Interviewer: How does a nanobody grip a site made mostly of beta strands, where greasy side chains lie beside charged ones? The target is elongation factor 1-beta, and both chains are numbered sequentially.

The target reads: MGNVAVTFKIMPESPDTNLDQIRNDISKKIEIKDYAIEPLAFGLKALRILVVVPDKSIENIENDIKAVNGISEVEVESSTLI

The starting nanobody reads: QVQLQESGGGLVQAGDSLRLSCAASGRTISELRVGWFRQAPGKEREFVAASNTVTLYRDSVKGRFTISRNNAKNTVYLQMNSLKPEDTAVYYCVAGEDLNLLGAVDPDEWDYWGQGTQVTVSS

Folding the sequences together gives this model.
Amino acid sequence: MGNVAVTFKIMPESPDTNLDQIRNDISKKIEIKDYAIEPLAFGLKALRILVVVPDKSIENIENDIKAVNGISEVEVESSTLI
Amino acid sequence: QVQLQESGGGLVQAGDSLRLSCAASGRTISELRVGWFRQAPGKEREFVAASNTVTLYRDSVKGRFTISRNNAKNTVYLQMNSLKPEDTAVYYCVAGEDLNLLGAVDPDEWDYWGQGTQVTVSS
């Protein structure tokens, strides 16, 4: 079973939430290959991160991300066998 | 507008090496993310490699293929070592305006495509 390239879209709890701190906290758990900040509506921004992980571990990685303080939602935007 | 032109393809034996080149014109590649896709007959285009400040590889080529660039020559390279018959494909040079690699594995997320160069690896 190979690795997958997964993009997570991460919604902060409020517009005041520090997305750089969230990204730093996630990076303590998993290597972030790349990221982007996506403006949404009403001053809210999403953090999008790219990780490369074993296919079987996606659910565990998603849960680890959700456990980081300041996160409202985590969405798997894409996963592609790499 | 960016034009990309690949070269360096050919017929080789398993275990051989090839270096693909991709000459870019219209804009400097220092302003772009760059990458390579390939397509075998009857298959969909598949991601091979992408680069900006970081690099991402398809697992089956990691450790064998190296993407690089020379900004002074406005040229992208793919060094392919230890070639296998399953590497047989048309190889496409790609470039994109978004500098992050978030969509890099998706062929629809790339703005510019070369015409392709055939690589055939015989057993």

Designer: Initially, the binder's CDR3 loop lays Leu102 against target Thr7, Asp34, Tyr35, Arg48 and Leu50, while CDR2 reaches Asn3, Asp34 and Ile82. All structures and binding effects here are computed, not measured, and may be mistaken.

Interviewer: Take binder leucine 101 to valine, in CDR3. Its backbone hydrogen-bonds to target Asp34.

Designer: That is predicted to be strongly deleterious, and no reliable pose emerges. Valine branches next to the backbone, which may disturb that bond.

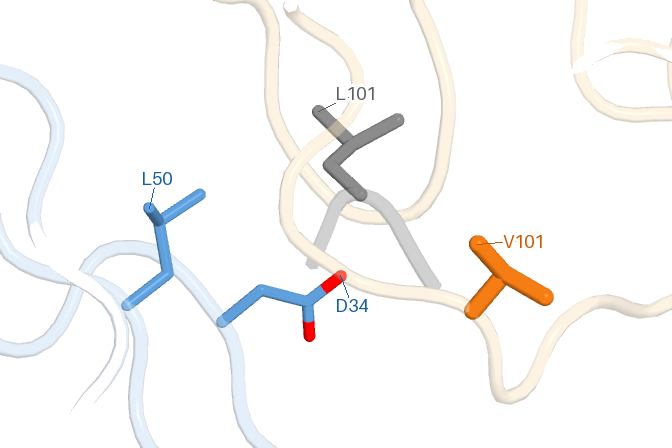
Leucine 101 to valine, overlaid on the earlier pose near Asp34 and Leu50, with the old side chain gray, the new orange and target residues blue. The close-ups each come from a single predicted structure, whose polar contacts are dashed; the text follows the consensus of the predictions, so the two can differ.

Interviewer: What about serine 30 to glycine in CDR1, with leucine 56 to isoleucine in CDR2? Ser30 has no lasting contact; Leu56 rests on target Ile82.

Designer: Predicted binding is much weaker, with no dependable placement. Either a looser CDR1 or altered branching at 56 could be responsible.

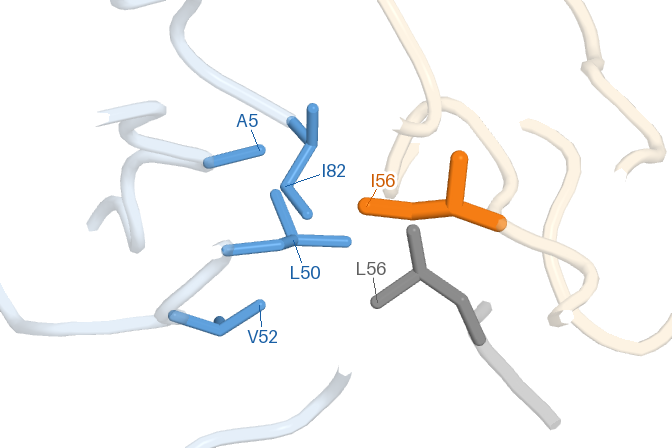
Leucine 56 to isoleucine, with target Ala5, Leu50, Val52 and Ile82.

Interviewer: And asparagine 100 to aspartate with valine 105 to tyrosine, both in CDR3? Asn100 grazes target Asp34, Tyr35 and Ala36; Val105 sits against Ala5 and Thr80.

Designer: A predicted loss. Both replacements keep those contacts, and Leu101 settles onto Asp34, but binder Phe47 and Leu56 leave Ile82, and Leu102 leaves Tyr35. Negative charge near Asp34 may contribute.

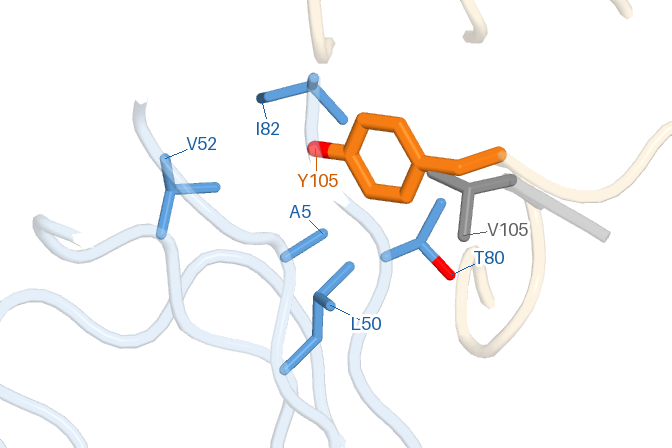
Valine 105 to tyrosine, with target Ala5, Leu50, Val52, Thr80 and Ile82.

Interviewer: Suppose valine 105 to tyrosine comes with leucine 99 to asparagine, a CDR3 position that only brushes target Asp34?

Designer: The pair is predicted to be beneficial and becomes the baseline. Asn99 makes no stable contact, while Tyr105 spreads across target Ala5, Leu50, Val52 and Ile82. Leu101 leans on Asp34 and Leu56 on Lys33, though Phe47 and Leu56 release Ile82 and Asp59 loses a hydrogen bond to Asn3. A broad ring plausibly suits that hydrophobic patch, but neither mutation is tested alone.

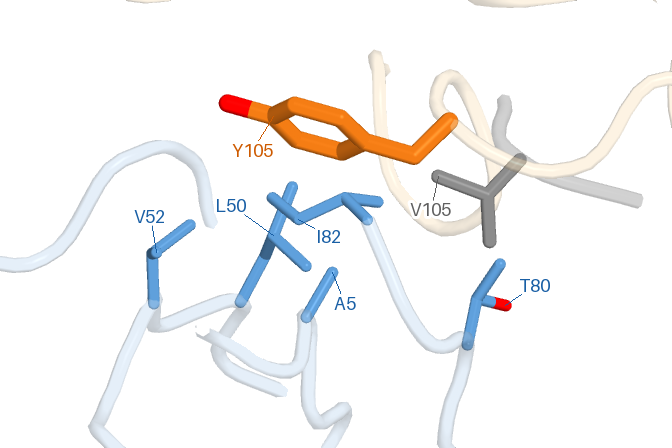
Valine 105 to tyrosine, amid target Ala5, Leu50, Val52, Thr80 and Ile82.

Interviewer: How does leucine 101 to glutamate fare? The leucine now both hydrogen-bonds to and presses against target Asp34.

Designer: It brings a large predicted loss. Glu101 hardly reaches Asp34, probably because the acids repel. Binder Asp59 gains a salt bridge to target Lys33, but binder Lys62 also approaches that positive charge.

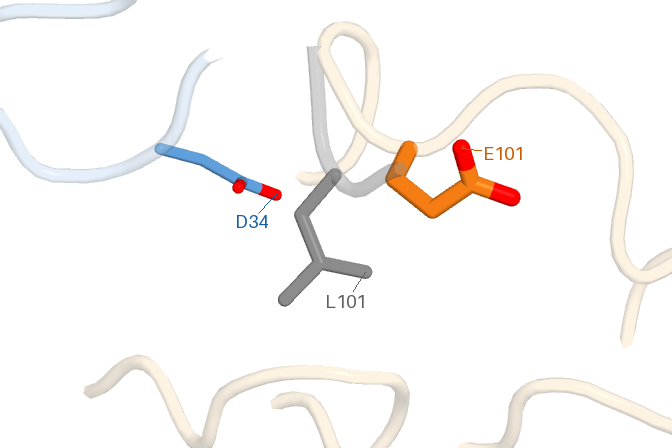
Leucine 101 to glutamate, beside target Asp34.

Interviewer: Consider leucine 56 to methionine, where the leucine lies against target Lys33.

Designer: Predicted binding is weaker. Met56 keeps Lys33 and adds Leu50, and Leu102's backbone hydrogen-bonds to Thr7, so the contacts don't explain the loss.

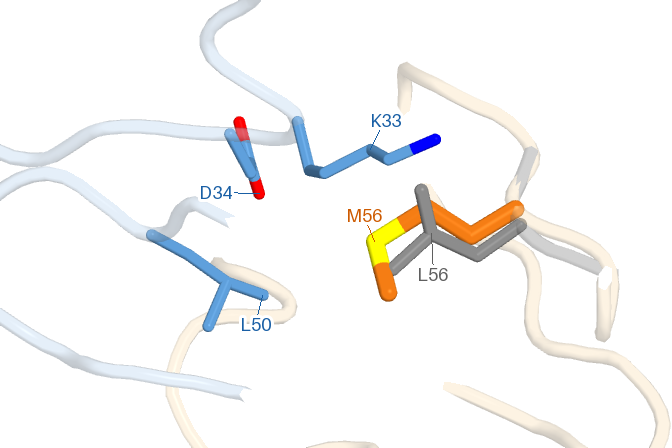
Leucine 56 to methionine, with target Lys33, Asp34 and Leu50.

Interviewer: What of aspartate 59 to asparagine in CDR2, plus tyrosine 105 to leucine? Asp59 skims target Asn3, and Tyr105 covers the hydrophobic patch.

Designer: Together they are predicted to be deleterious. Asn59 forms a backbone hydrogen bond with Ile82. Leu105 touches Ala5, Thr80 and Ile82 but misses Leu50 and Val52. Leu56 trades Lys33 for Ile82, and Leu101 stops packing on Asp34. Reduced patch coverage may matter.

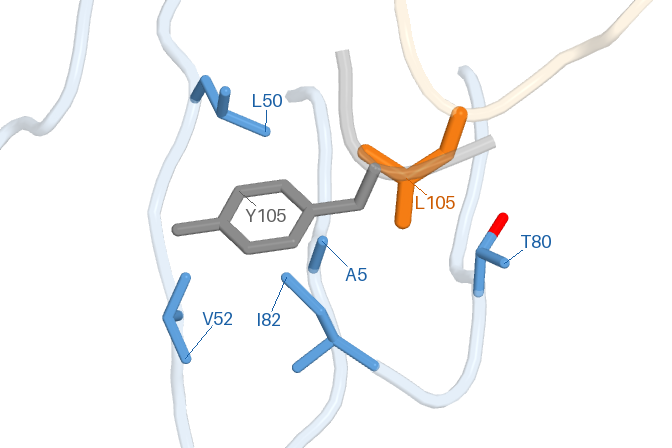
Tyrosine 105 to leucine, with target Ala5, Leu50, Val52, Thr80 and Ile82.

Interviewer: Take leucine 101 to phenylalanine with aspartate 106 to glycine, in CDR3. Leu101 holds target Asp34; Asp106 just grazes Thr80.

Designer: The predicted loss is large, and the pose moves. Phe101 finds no lasting contact, Tyr105 loses Val52 and Ile82, and Leu56 leaves Lys33. New contacts, including hydrogen bonds from Gly106's backbone to Thr80 and binder Thr53 to Asp34, evidently don't compensate. The ring may fit poorly, or glycine may loosen the loop.

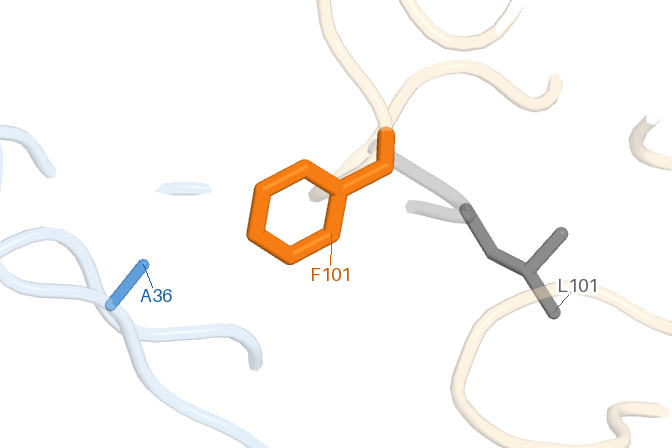
Leucine 101 to phenylalanine near target Ala36, with the old binder overlaid on the new pose.

Interviewer: And leucine 56 to tyrosine with asparagine 100 to aspartate? They currently rest on target Lys33 and Ala36, respectively.

Designer: Predicted binding is far weaker, without a trustworthy pose. Bulk at 56 and charge at 100 are both suspects.

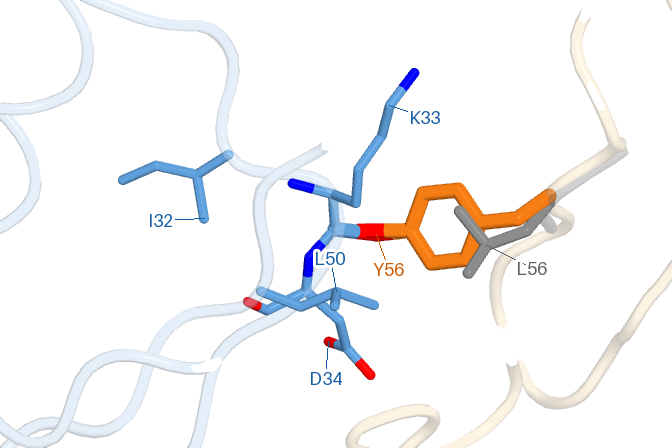
Leucine 56 to tyrosine, with target Ile32, Lys33, Asp34 and Leu50.

Interviewer: What if asparagine 100, against target Ala36, changes to leucine alone?

Designer: That is predicted to be highly deleterious, leaving the binder's position uncertain. Leucine is similar in size, so perhaps asparagine's neutral, polar amide helps shape the loop.

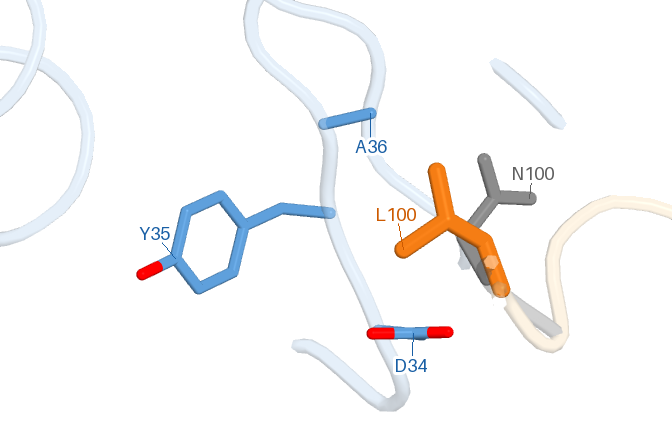
Asparagine 100 to leucine, with target Asp34, Tyr35 and Ala36.

Interviewer: How about asparagine 100 to tyrosine with tyrosine 105 to isoleucine, changing the residues on target Ala36 and the hydrophobic patch?

Designer: A large predicted loss follows. Tyr100 keeps Ala36, but Ile105 reaches only Thr80 and Ile82. Binder Val54 leaves Asp34 and Leu56 leaves Lys33, although Phe47 and Leu56 regain Ile82 and Asn52 hydrogen-bonds to Asp34. Uncovering the patch is one possible cause.

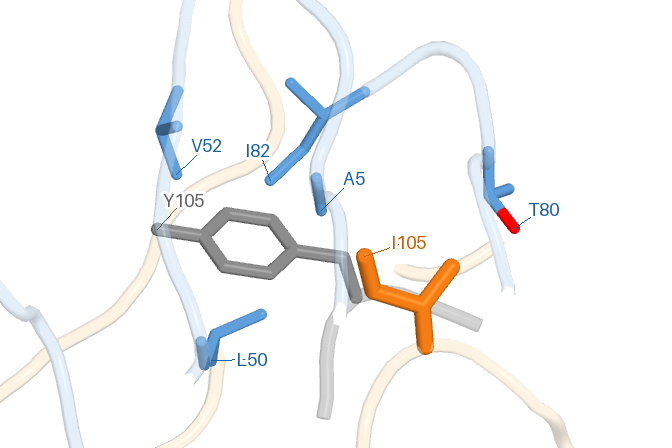
Tyrosine 105 to isoleucine, with target Ala5, Leu50, Val52, Thr80 and Ile82.

Interviewer: Consider aspartate 59 to threonine, where the aspartate lightly touches target Asn3.

Designer: Predicted binding is weaker. Thr59 has no persistent contact. Losing so faint a touch explains little, though the negative charge might help.

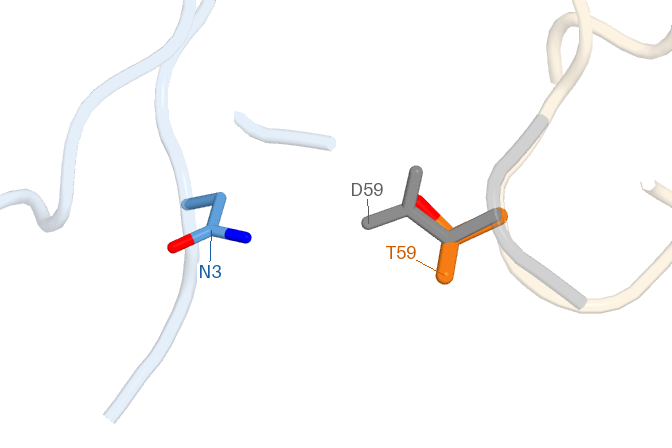
Aspartate 59 to threonine, near target Asn3.

Interviewer: What about leucine 101 to proline with tyrosine 105 to proline, at the contacts with target Asp34 and the hydrophobic patch?

Designer: This variant is predicted to be severely deleterious, and yields no credible pose. Proline lacks a backbone amide hydrogen and restricts bending, so either mutation could distort CDR3.

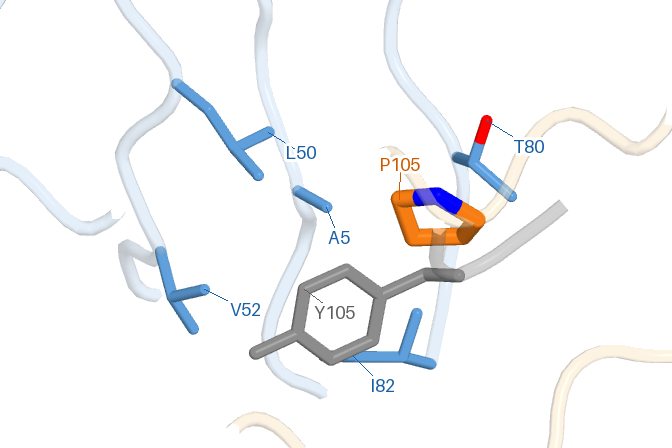
Tyrosine 105 to proline, with target Ala5, Leu50, Val52, Thr80 and Ile82.

Interviewer: And leucine 56 to asparagine, at the contact with target Lys33?

Designer: Predicted binding is much weaker, and the placement is unreliable. Lysine's hydrocarbon stem probably prefers a nonpolar neighbor, though methionine's result suggests shape matters too.

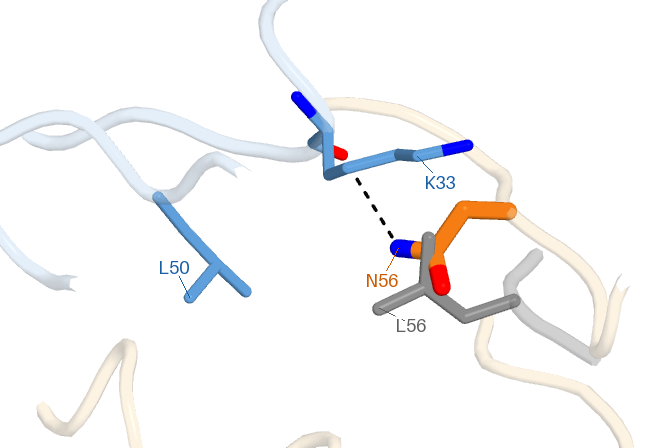
Leucine 56 to asparagine, with target Lys33 and Leu50.

Interviewer: Take asparagine 52 to arginine, in CDR2. In the baseline, this asparagine has no regular target contact.

Designer: That gives a predicted gain and becomes the baseline. Arg52 has no regular contact either, so the contacts offer no explanation. Longer-range attraction to target Asp34 is only a guess.

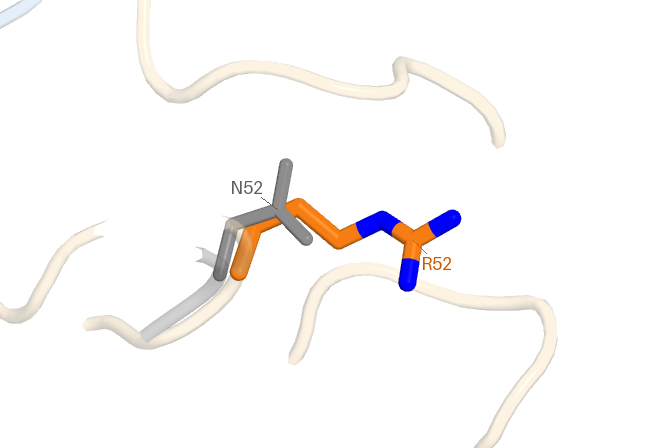
Asparagine 52 to arginine, with no target residue close enough to draw.

Interviewer: What about glycine 103 to valine, in CDR3? The glycine brushes target Thr7.

Designer: The predicted loss is large. Val103 grazes Ser78 instead, and Leu102's backbone hydrogen-bonds to Thr7. The loop may need a backbone turn that glycine adopts more easily.

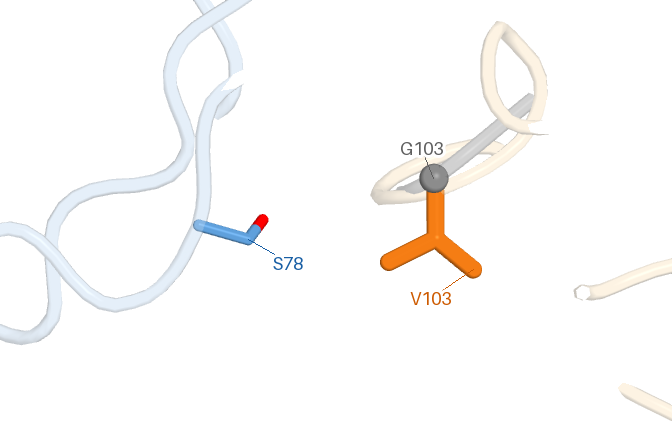
Glycine 103 to valine, near target Ser78.

Interviewer: Which design comes out best overall?

Designer: The one carrying asparagine 52 to arginine, leucine 99 to asparagine and valine 105 to tyrosine. Its modelled interface is confident, and its predicted binding is much stronger than the start's.

Its sequence is: QVQLQESGGGLVQAGDSLRLSCAASGRTISELRVGWFRQAPGKEREFVAASRTVTLYRDSVKGRFTISRNNAKNTVYLQMNSLKPEDTAVYYCVAGEDNNLLGAYDPDEWDYWGQGTQVTVSS

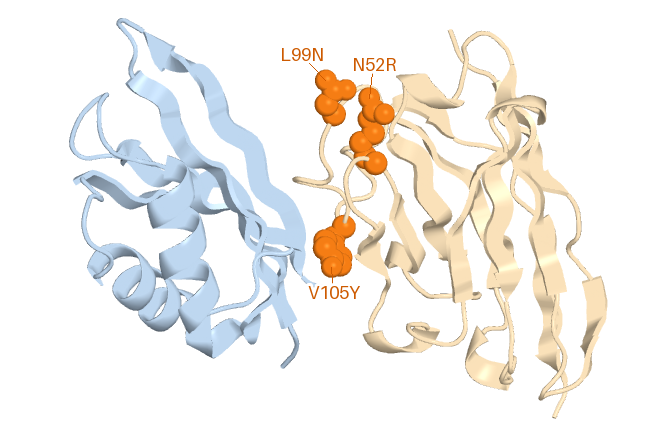
The final complex, target pale blue and binder pale orange, with side chains that differ from the start as orange spheres.

Interviewer: So what does this target want from a binder?

Designer: The predictions favor leucine at binder position 101, packing and backbone-bonding to target Asp34, leucine at 56 against Lys33, and tyrosine at 105 across Ala5, Leu50, Val52 and Ile82, although 105 never changes alone. Binder Leu102 lies on Asp34, Tyr35, Arg48 and Leu50, and Val54 on Asp34; neither is varied. Binder Asp106 rests on Thr80.

Around that core, they favor Asn100, Gly103, Asp59 and Arg52, with Asn99 accompanying the tyrosine. They disfavor acid or beta branching at 101, polar or longer chains at 56, leucine at 100 and valine at 103. Variants with smaller residues replacing Tyr105 or prolines in CDR3 also lose predicted binding, though always with mutations combined.